# Design review: a nanobody against phosphoglycolate phosphatase

A helical methionine, offering a nonpolar surface among arginines and glutamates, distinguished this site on phosphoglycolate phosphatase from Acidobacteriota. All structures and outcomes here were computed, and none was measured at the bench.

Target sequence: MRLVLFDIDGTLLSCGRQVGEMFLAALEEVYQRPCAIDGYSFAGKTDPQIVLDLLTAAGLERPAILERLPRMQQLYLGWLEERLDPERMRLLPGVREVLGRLASRRDLQLGLLTGNWRRGAMAKLGRFGLESHFPFGAFGDDGVDRPSLLPVALDRAERVSGRRFRAEETVIVGDSLLDVACGRAHGVPVLAVATGFTSGDALASGGASWVVENLLAAESLLSSHAA

Starting nanobody sequence: EVQLVESGGGLVQTGDSLRLSCAASGSTFGILFTAWFRQAPGKQRELVARVFSSGITRYADFAKVRFTISRDTAKQTVYLQMSSLRPEDTAVYYCAVYSDAFLYWGQGTQVTVSS

Numbering runs sequentially along each chain, without an antibody scheme, and every swap was made in the binder.

## 1. Y98D and F102W

In CDR3, Y98 lay against target M122 and F139, and F102 against target F136, R156, R159 and V160. With Y98D and F102W, predicted target engagement fell far below that of the starting design. No reliable pose emerged. A charge beside nonpolar residues or an oversized ring could each have been responsible.

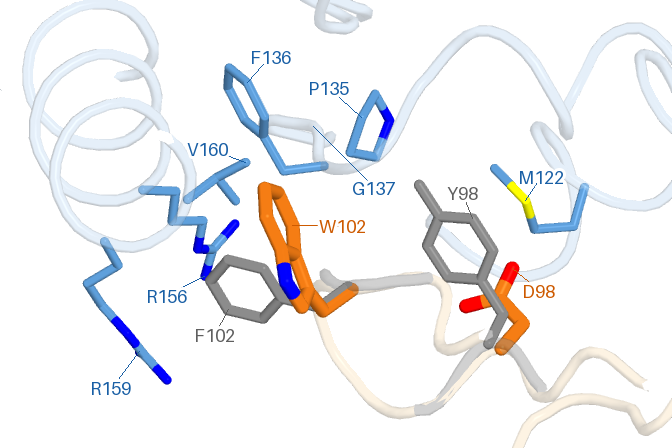
Y98D and F102W overlaid on the earlier pose, with old side chains gray, new ones orange and target residues, including M122, F136 and R156, blue. Dashes in these pictures mark polar contacts in a single prediction; a bond that most other predictions lack is treated as absent in the text.

## 2. S54G and F102Y

S54 in CDR2 only grazed target E81, while F102 occupied the patch around target F136 and V160. S54G with F102Y was expected to lower affinity sharply. The binder could not be placed with confidence. The added hydroxyl may have suited that patch poorly, or glycine may have loosened CDR2.

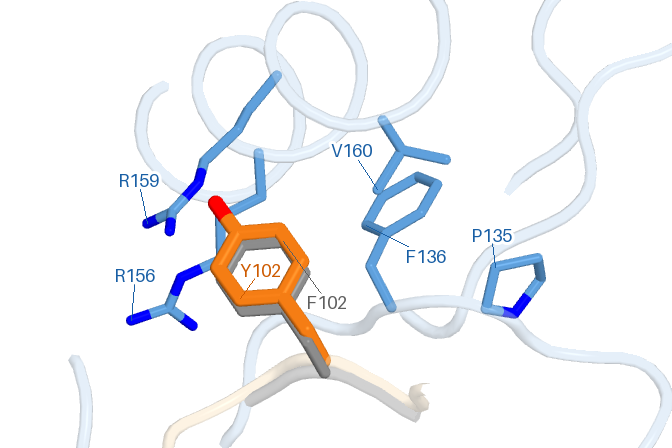
F102Y beside target P135, F136, R156, R159 and V160.

## 3. D100T and L103I

In CDR3, D100 formed a salt bridge with target R118. Binder L103 touched target S132 and P135, sharing a backbone hydrogen bond with the latter. The modelled binding of this variant was far weaker than that of the starting design, and its pose was uncertain. Threonine removed the charge, and isoleucine's branching near the main chain may have disturbed the backbone pairing.

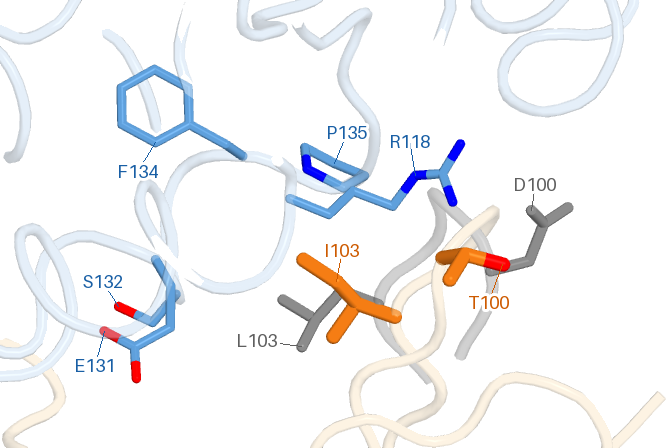
D100T and L103I overlaid on the earlier pose, near target R118, S132 and P135.

## 4. G30D and R58E

G30 in CDR1 had no lasting contact, and R58 in CDR2 hydrogen-bonded to the backbone of target E81 and E82. The predicted effect of G30D with R58E was stronger binding, making this the best design so far. D30 formed a salt bridge with target R118, and E58 with target R127. Acids plausibly complemented this arginine-rich surface, though neither swap was tested alone.

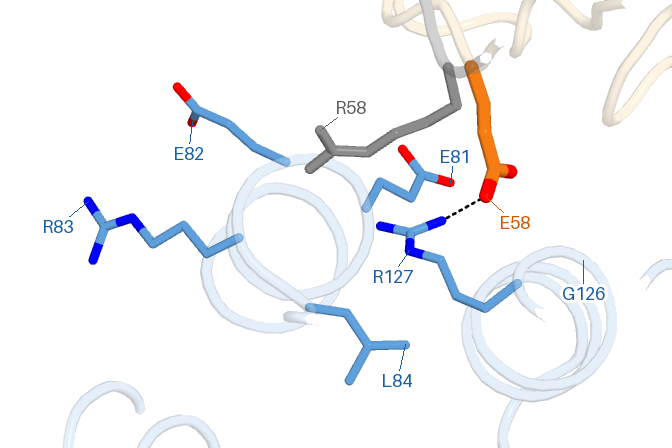
R58E among target E81, E82, G126 and R127.

## 5. A101L and F102Y

A101 in CDR3 paired its backbone with target G137 and touched target R156, which binder F102 also contacted. Computed engagement with A101L and F102Y was greatly reduced relative to the best design so far. No dependable pose was found. Leucine may have crowded the backbone pairing, but F102Y, shared with design 2, was also a suspect.

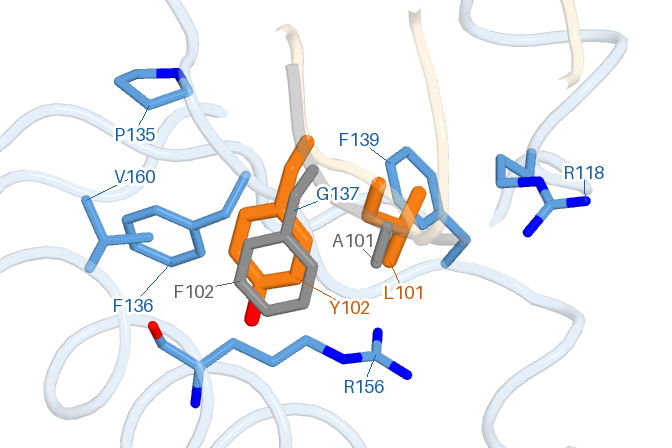
A101L and F102Y overlaid on the earlier pose, near target F136, G137, R156 and V160.

## 6. R50N and F52N

R50 in CDR2 bonded to the backbone of target M122, touched G126 and formed a salt bridge with E131, but sat near the target's positive R127. Binder F52 rested on target E81. R50N with F52N was expected to raise affinity, and both swaps were kept.

N50 hydrogen-bonded to the target backbone at G126, and N52 at E81. Binder S53 and S54 gained hydrogen bonds to target E81, and framework L47 reached target G129, while binder Y98 lost touch with target R118. Smaller, neutral side chains may have relieved repulsion and let CDR2 settle closer.

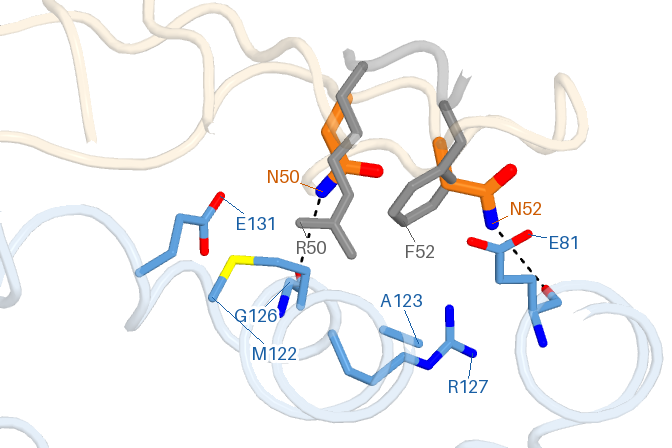
R50N and F52N with target E81, M122, G126, R127 and E131.

## 7. E58D and L103F

E58 held its salt bridge to target R127, and L103 lay on target S132 and P135. This variant's predicted binding was much weaker than that of design 6. Yet D58 kept the bridge, and F103 kept leucine's contacts while adding target E131. Binder Y98 traded a hydrogen bond to the target's F134 backbone for contact with target F139, which binder A101 lost. The larger ring may have shifted CDR3, but the contacts did not explain so large a drop.

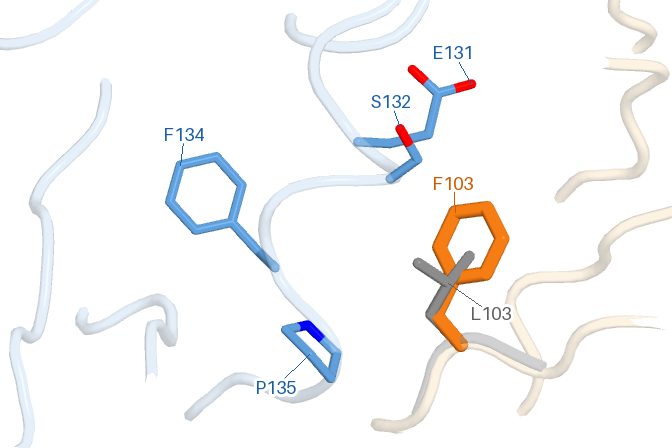
L103F beside target E131, S132, F134 and P135.

## 8. L32F and L103F

L32 in CDR1 leaned on target R118 and R119, and L103 on target S132 and P135. The computed effect of L32F with L103F was much weaker binding. F32 additionally reached target M122 and F103 target E131, while binder A101 again lost target F139. The repeat cast suspicion on L103F without isolating it, and showed that added contacts need not mean a better fit.

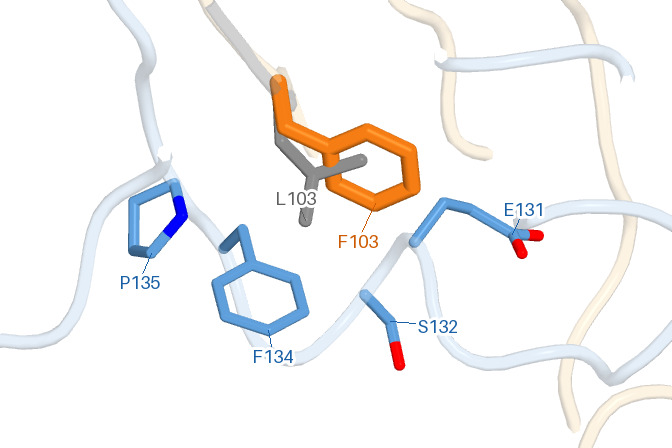
L103F with target E131, S132, F134 and P135 around it.

## 9. F33H and Y98W

F33 in CDR1 touched target M122, G126 and E131. Binder Y98 touched target M122 and E131 and bonded to the backbone of F134. Predicted engagement improved with F33H and Y98W, and both were carried forward. H33 hydrogen-bonded to target E131, W98 spread across target L112, M122, E131, F134, F136 and F139, and binder L103 gained target F134. The polar partner for the glutamate, the broader nonpolar contact, or both could have helped.

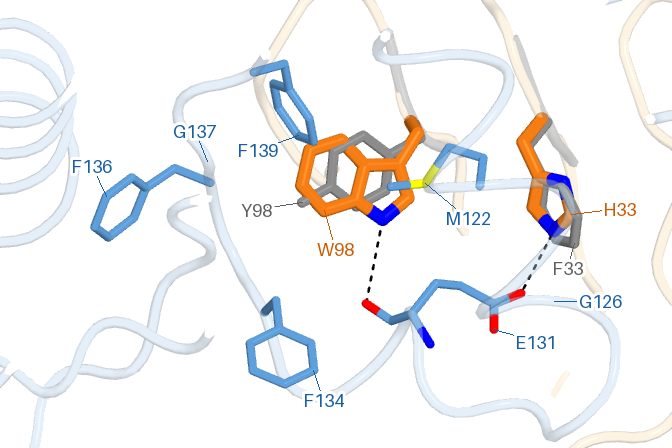
F33H and Y98W near target M122, E131, F134, F136 and F139.

## 10. D100R and L103I

D100 still paired with target R118, and L103 now covered target S132, F134 and P135. D100R with L103I was expected to lower affinity greatly relative to design 9. The pose was unresolved. Setting arginine opposite arginine probably turned attraction into repulsion, although isoleucine may have contributed.

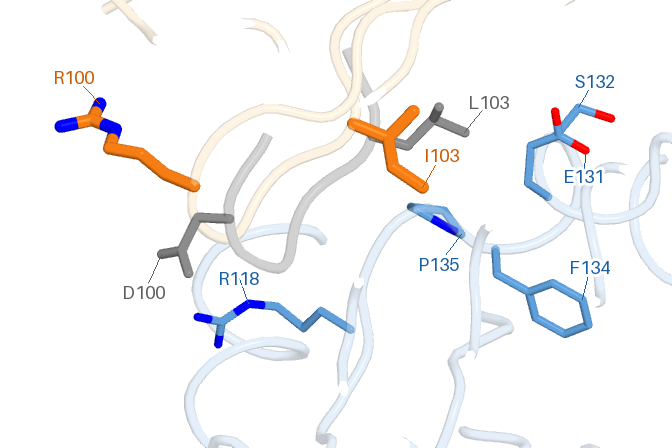
D100R and L103I overlaid on the earlier pose, near target R118, F134 and P135.

## 11. S54Y

S54 now sat against target E81, with hydrogen bonding that included the backbone. Modelled binding of the S54Y variant was far weaker than that of the best design so far. Tyrosine lay across target G78, E81 and E82 without those bonds, and binder H33 lost its packing against target E131. A bulky ring apparently could not replace serine's close polar fit.

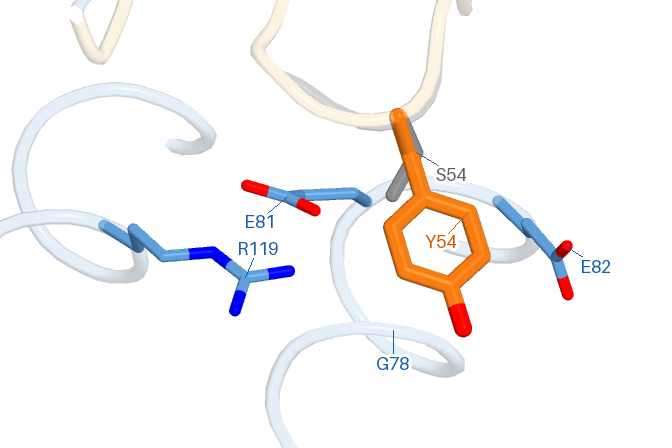
S54Y beside target G78, E81, E82 and R119.

## 12. W98V

W98 contacted target L112, M122, E131, F134, F136 and F139. The predicted effect of W98V was stronger binding, and the swap was kept. Valine touched only target M122, and binder S54 lost its backbone hydrogen bond to target E81, so the contacts did not explain the gain. A compact nonpolar residue may have fitted with less strain, in which case design 9 may have owed more to histidine than to tryptophan.

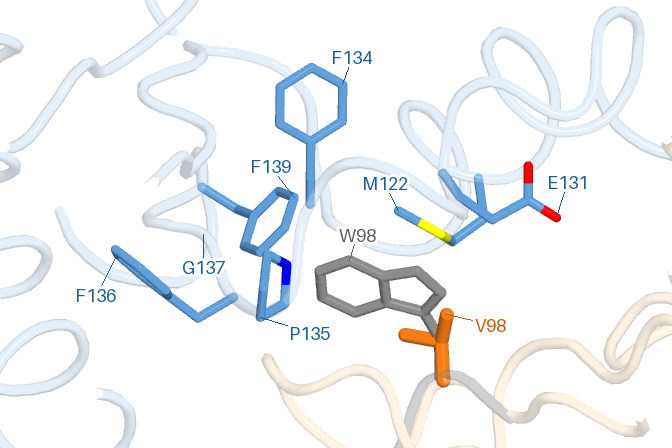
W98V near target M122, E131, F134, F136 and F139.

## 13. S53Y

S53 in CDR2 hydrogen-bonded to target E81 and R119. With S53Y, computed engagement dropped steeply relative to design 12, and no trustworthy placement remained. Tyrosine was probably too long to put its hydroxyl where serine's had been.

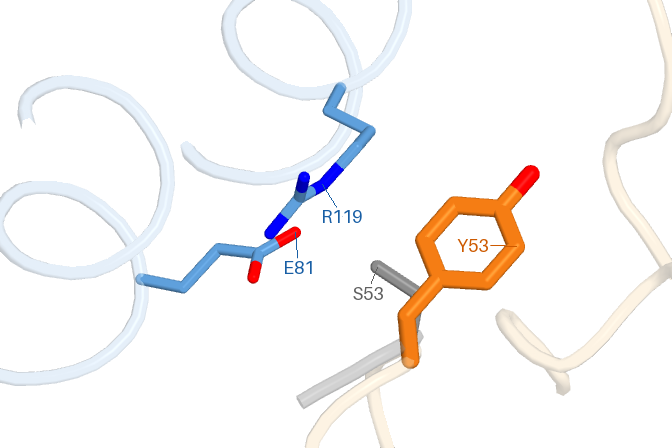
S53Y overlaid on the earlier pose, beside target E81 and R119.

## 14. D100S

D100 remained the salt-bridge partner of target R118. D100S was expected to lower affinity severely, and the binder found no settled pose. This lone swap supported what designs 3 and 10 had suggested: the negative charge probably helped anchor CDR3.

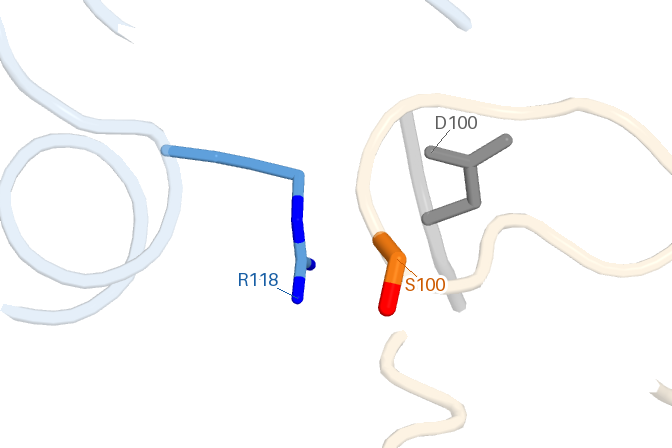
D100S opposite target R118.

## The best design

Design 12 was the best overall, carrying G30D, F33H, R50N, F52N, R58E and Y98V, the last reached by way of tryptophan. Its interface was confidently modelled, and its predicted binding was far stronger than at the start.

Final sequence: EVQLVESGGGLVQTGDSLRLSCAASGSTFDILHTAWFRQAPGKQRELVANVNSSGITEYADFAKVRFTISRDTAKQTVYLQMSSLRPEDTAVYYCAVVSDAFLYWGQGTQVTVSS

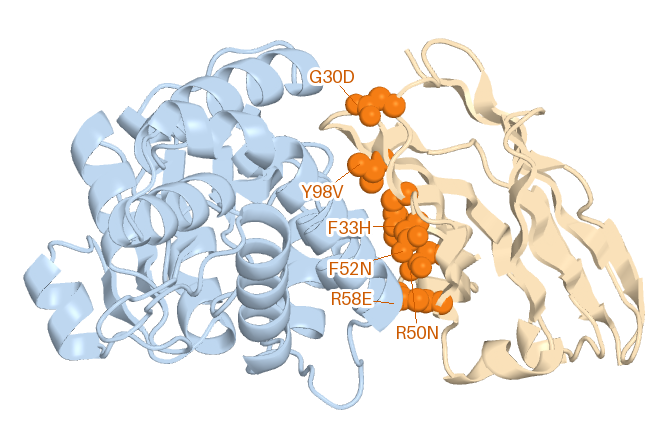
The final complex, with the target pale blue, the binder pale orange and side chains that differ from the start as orange spheres.

## What this target wants

In CDR3, the predictions favored an acid at 100 facing target R118 and a compact nonpolar residue at 98 against target M122. They also favored keeping A101 and L103, whose backbones paired with target G137 and P135, and F102 on the patch around target F136, although these positions were changed only in paired swaps. Framework F37, L47 and W105 covered target G129 and S132.

In CDR2, they favored small polar side chains: N50 against target G126, and N52, S53 and S54 around target E81, with the serines also reaching target R119. Binder H33 beside target E131 and the acids at 30 and 58 arrived in favorable pairs. The acids' salt bridges were less certain, since neither persisted in the final model, where E58 simply rested on target R127.

The clearest things to avoid, by these predictions, were losing the charge at 100 and putting tyrosine at 53 or 54. Paired swaps also argued against an acid at 98, larger residues at 101 to 103, and isoleucine at 103.